Side-chain replacements in a minibinder against an Fe2OG dioxygenase domain-containing protein

The target was an Fe2OG dioxygenase domain-containing protein.

Target sequence: MLEGVCIIQNAISERELDIIYRYLAVSENIGQLKGNKDATDAHMYYALPYFEAMLSHYTDVISQTVKEKVYPSYSFLWNYKKGYQLPRHKDRNSVDYIISIGIHKQAECEWPLFVDGKEMNMDVGDILILDGKRFEHWREACPYNNRLQLILCYTRDPFLRFDKRVHLGFEPIPEVITSPFKEHLTIDDDYISELRSLYV

Starting binder sequence: GESVEELLDFNINEIETAEAVYEKFKRILKVMGSEEELKELKEIYDEYKEKGETLEELKLKFMAFLFPN

All structures and binding effects here are model predictions, and experiments might show something different.

1. The first replacement was P68→Y, in the binder's C-terminal loop. The proline lay against target F76, D91, V95 and C153, and its backbone hydrogen-bonded to W78. The change was disfavored by the calculation, so the starting design remained the parent sequence. Tyrosine settled among target W78, Y84, L86, P87 and H89, with a hydrogen bond to Y84, while binder L60 and A64 lost contact with target P87. The large ring probably did not fit the proline's site and disturbed its neighbors by lodging elsewhere.

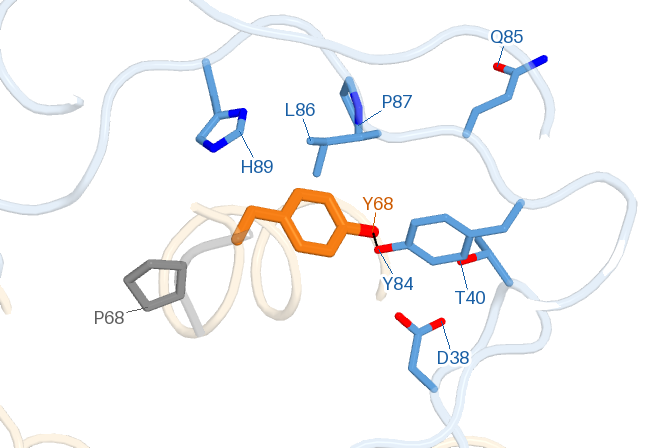
P68→Y near target Y84, L86, P87 and H89, with the old side chain in gray, the new one in orange and target residues in blue. In every panel, a dashed line is a polar contact in that particular model; the description keeps to bonds found in a majority of the models.

2. E40→Q removed a charge from binder helix 3, where the glutamate hydrogen-bonded to the backbone of target N93. The variant scored level with the parent sequence and was not kept. Glutamine preserved that bond and added one to the N93 side chain, suggesting that a neutral polar group could serve as well as an acid here.

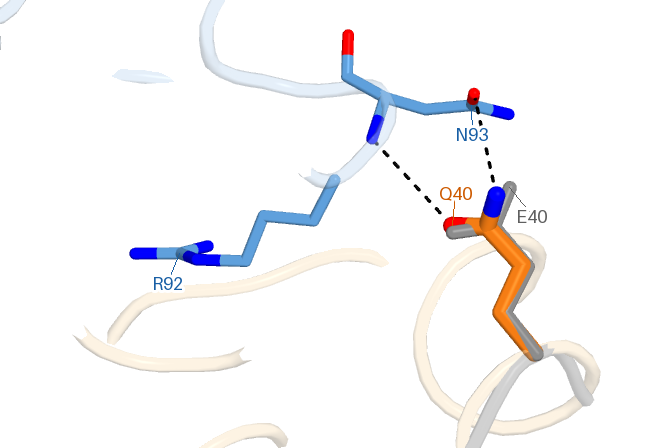
E40→Q beside target R92 and N93.

3. E37→D shortened another acid in helix 3. The glutamate formed a salt bridge with target R92, rested against R92, N93 and S94, and hydrogen-bonded to the N93 and S94 backbone and the S94 hydroxyl. This replacement was predicted to stabilize the complex and entered the parent sequence. Aspartate retained the salt bridge and hydrogen bonds but packed only against R92, and binder P68 lost contact with target C153. No added contact explained the gain; a shorter side chain may have given up less freedom in making the same polar interactions.

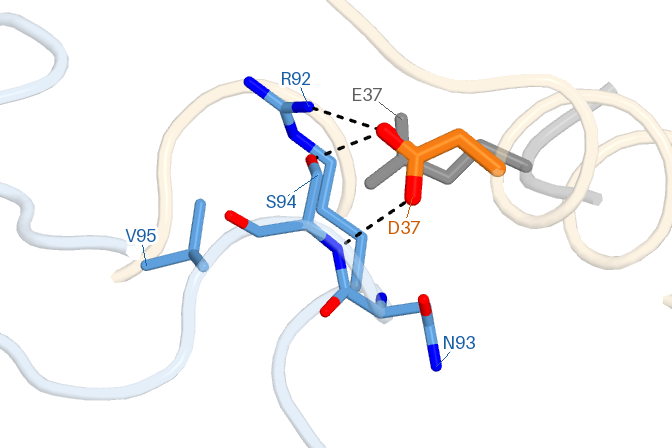
E37→D at the target loop containing R92, N93, S94 and V95.

4. In the loop after binder helix 1, I12→R replaced an isoleucine that only grazed target D38 and A39. It scored below the parent sequence and was dropped. Arginine made slight contact with D38 and no salt bridge, although binder F10 and M63 gained contacts with target N36 and M44, respectively. The contacts left the decline unexplained, but a nearby acid was evidently not enough to reward a positive charge.

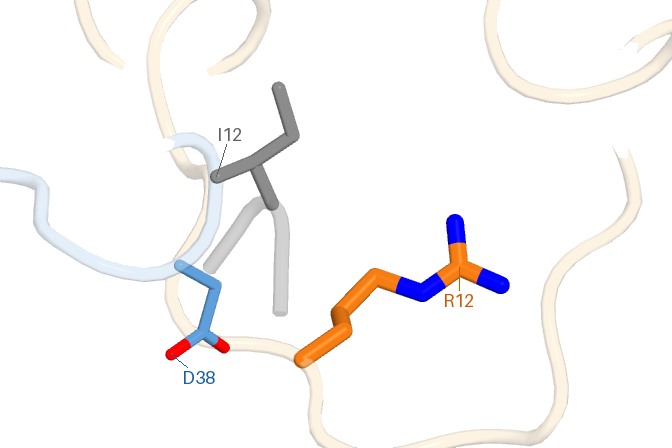
I12→R near target D38, with the old binder laid onto the new pose.

5. This round tested P68→H, where the proline now touched target F76, D91 and V95. The calculation had no clear preference, and proline stayed. Histidine brushed target L86, H89, D91 and I98. A backbone hydrogen bond to target Y74 passed from binder L66 to M32, and binder N69 lost its bond to target Y80. A ring smaller than tyrosine's was perhaps easier to accommodate.

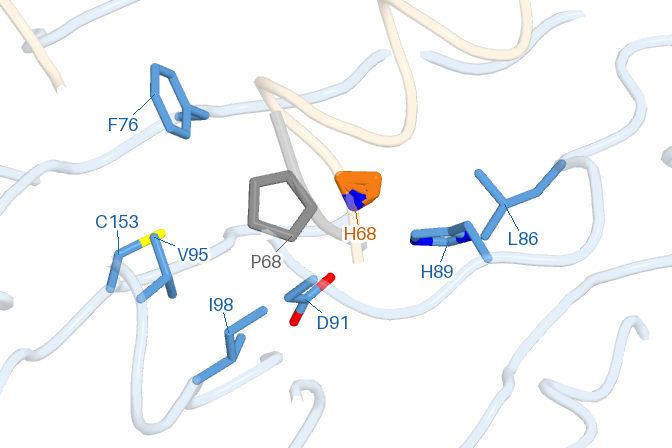
P68→H among target F76, L86, H89, D91, V95 and I98.

6. N13→H altered a binder loop residue that hydrogen-bonded to the backbone of target D38. Predicted stability was essentially unchanged, so the parent sequence stood. Histidine lay against target D38 and T40 and bonded instead to the backbone of A39 and T40, apparently trading one way of holding this stretch for another of similar worth.

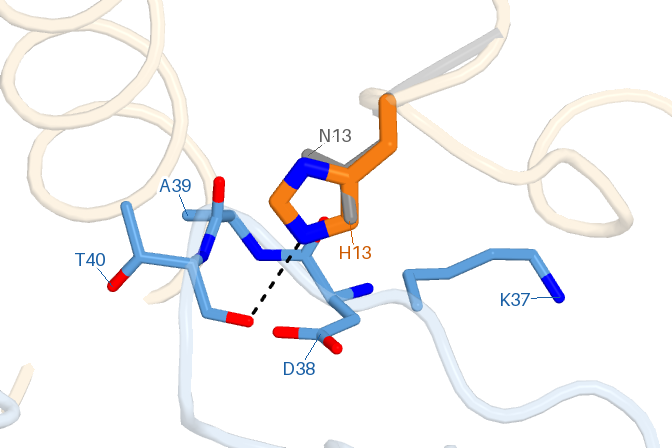
N13→H alongside target K37, D38, A39 and T40.

7. D37→T put a small, neutral hydroxyl side chain in place of the binder aspartate, which paired with target R92 and hydrogen-bonded to N93 and S94. The replacement was predicted to destabilize the complex and was discarded. Threonine still touched R92, but the salt bridge and hydrogen bonds were gone, and their loss was the likely cost.

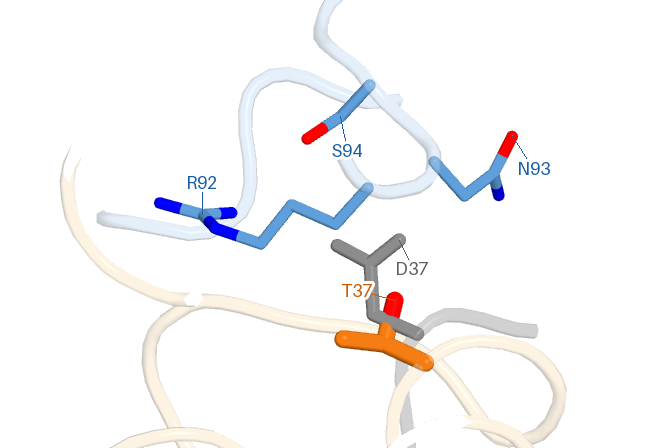
D37→T beside target R92, N93 and S94.

8. D37→N kept the shape of the same aspartate while removing the charge it presented to target R92, N93 and S94. The calculation disfavored it, and aspartate was retained. Asparagine touched and hydrogen-bonded to R92, with no salt bridge and no bonds to N93 or S94. Gains elsewhere, including a hydrogen bond from binder E36 to target N93, did not compensate. This pointed to the carboxylate, which can accept hydrogen bonds on both oxygens while pairing with arginine.

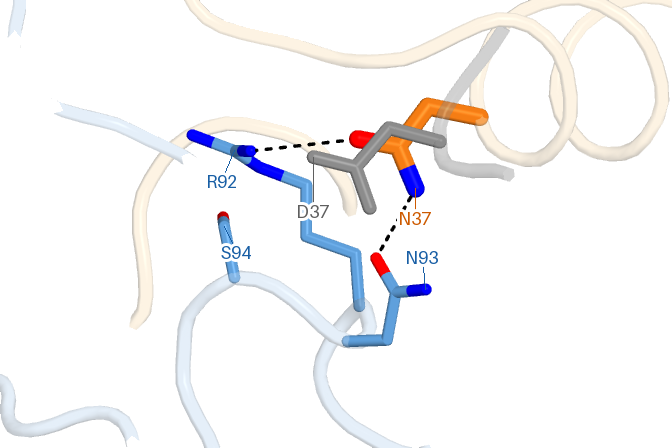
D37→N beside target R92, N93 and S94.

9. P68→M introduced a flexible, nonpolar side chain where the binder proline met target F76, D91 and V95. The result was on a par with the parent sequence, which was left as it was. Methionine reached target D91, R92, V95, I98 and C153, while binder M32 picked up contact with F76. It presumably could bend to fit this site in a way that tyrosine could not, though the wider contact brought no predicted benefit.

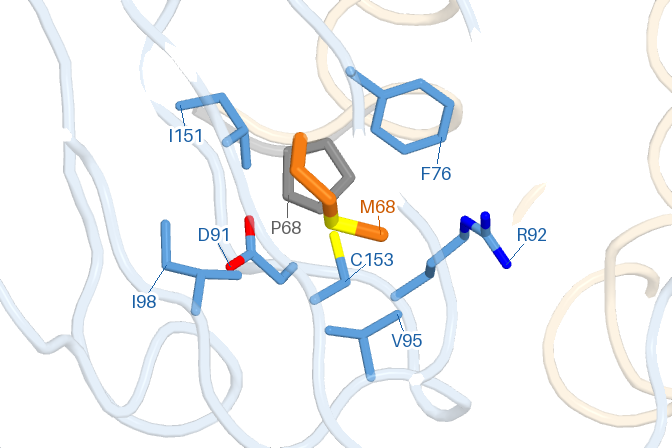
P68→M among target F76, D91, R92, V95, I98 and C153.

10. In binder helix 4, M63→H replaced a methionine in light contact with target W78. It was neither favored nor disfavored, and was set aside. Histidine rested against target W78 and D38 and hydrogen-bonded to D38. Other contacts shifted in both directions, and losses such as binder L60 against target P87 and binder L66 with target Y74 may have offset the new bond.

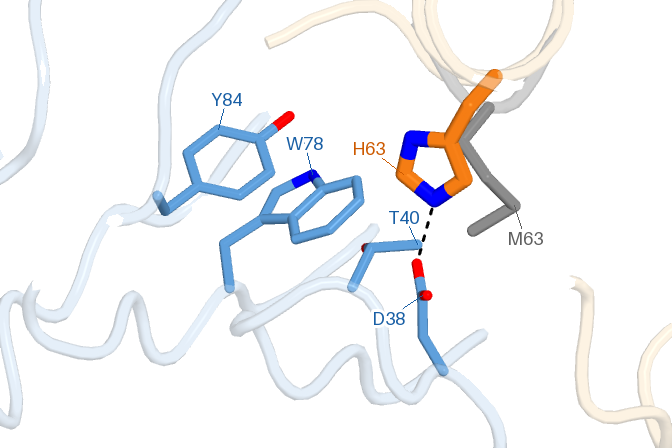
M63→H near target D38, T40, W78 and Y84.

11. K59→Q, also in helix 4, changed a lysine that had no lasting contact with the target. The variant scored about the same as the parent sequence and was not carried forward. Glutamine touched target A39, probably too small a contact to matter.

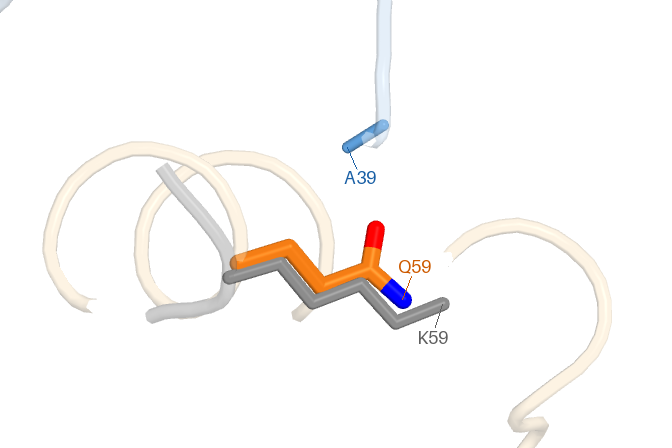
K59→Q next to target A39.

12. V4→W enlarged a residue in binder helix 1 that leaned on target Y46. The modelled complex was about as stable as before, and valine remained. Tryptophan kept the Y46 contact and extended to target A47 and R165. There seemed to be room for bulk at this position, but little reward for filling it.

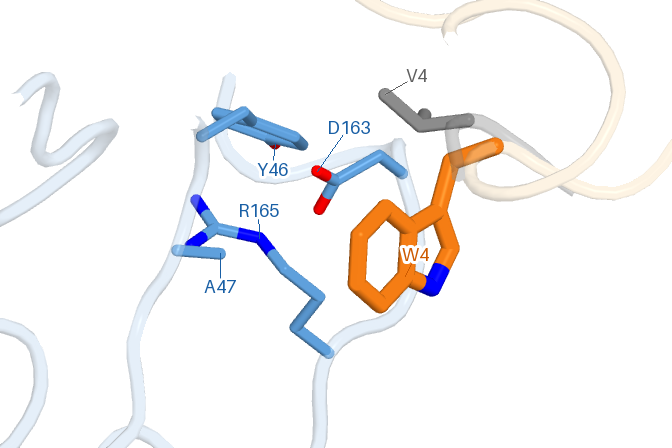
V4→W with target Y46, A47, D163 and R165.

13. N11→H changed a binder loop residue that skimmed target K37. The calculation registered no real difference, leaving the parent sequence in place. Histidine met K37 just as lightly, which suggested that neither side chain contributed much to the interface.

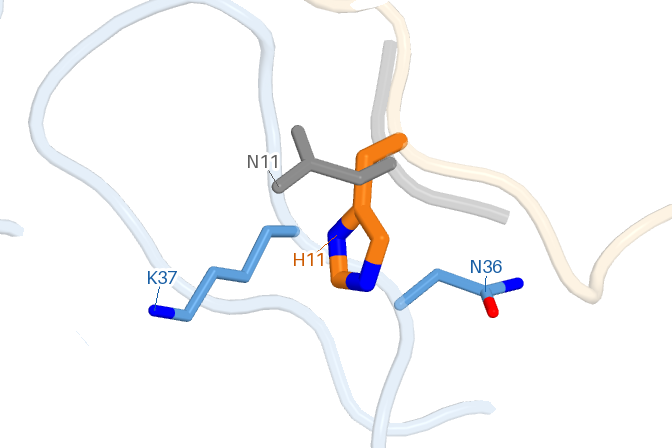
N11→H near target N36 and K37.

14. D37→L placed a branched hydrocarbon where the binder aspartate made its salt bridge to target R92 and hydrogen bonds to N93 and S94. Leucine scored below the parent sequence and was not adopted. It kept only the packing against R92; binder L29 also lost contact with that arginine, and binder E40 lost its bond to the target N93 backbone. As with threonine and asparagine, the missing carboxylate was the most plausible cause.

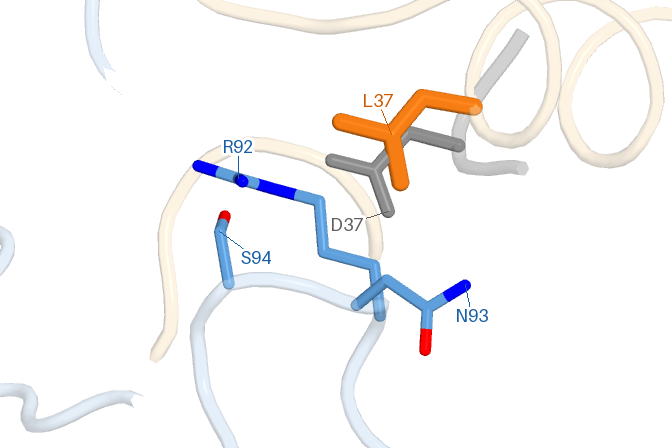
D37→L beside target R92, N93 and S94.

15. N69→D put an acidic side chain on the binder's C-terminal residue. The asparagine sat against target W78, L86 and I151 and hydrogen-bonded to Y80. The calculation favored this replacement by a large margin, and it joined the parent sequence. Aspartate kept the Y80, L86 and I151 contacts and added a hydrogen bond to target S100 and a salt bridge with R139. It no longer packed against W78, which gained a hydrogen bond to the backbone of binder F67, while the binder L66 backbone lost its bond to target R92. The gain probably came from giving the arginine a countercharge in a pocket where tyrosine and serine hydroxyls could also satisfy the carboxylate.

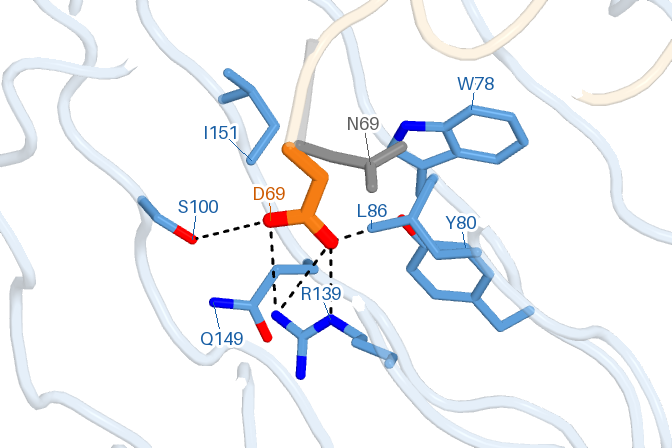
N69→D among target W78, Y80, L86, S100, R139 and I151.

The best design carried E37→D and N69→D and scored far above the starting design, with a confidently predicted interface.

Final binder sequence: GESVEELLDFNINEIETAEAVYEKFKRILKVMGSEEDLKELKEIYDEYKEKGETLEELKLKFMAFLFPD

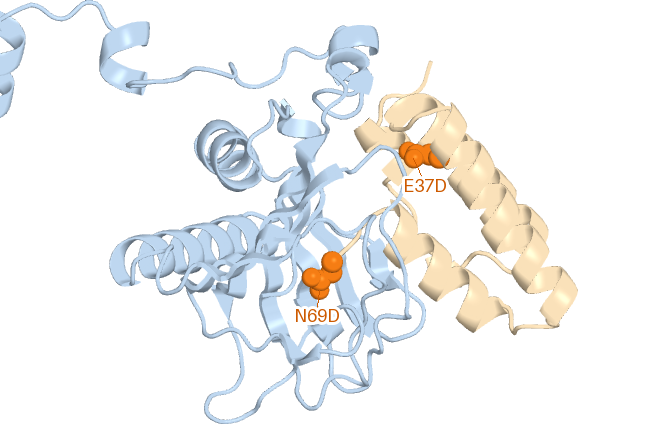
The whole final complex, with the target in pale blue, the binder in pale orange and the side chains from E37→D and N69→D as orange spheres.

The predictions favored a binder that set a short acid against each of two target arginines. At binder position 69, aspartate engaged target R139, Y80 and S100 and did far better than asparagine. At position 37, aspartate engaged target R92, N93 and S94 and was preferred to the longer glutamate as well as to every neutral side chain tried.

Around these acids, the modelled interface was largely nonpolar. Binder F67 lay against target M44, Y74, F76 and W78, binder L60 and A64 against target P87, and binder V4, L8 and M32 against target Y46. Of these, only V4 was varied, so the needs of the others could only be inferred from their contacts. Position 68 accepted proline, methionine or histidine, and the replacements at 4, 11, 13, 40, 59 and 63 made little difference even when they added contacts. The predictions argued against tyrosine at 68, arginine at 12 and, most consistently, removing the negative charge at 37.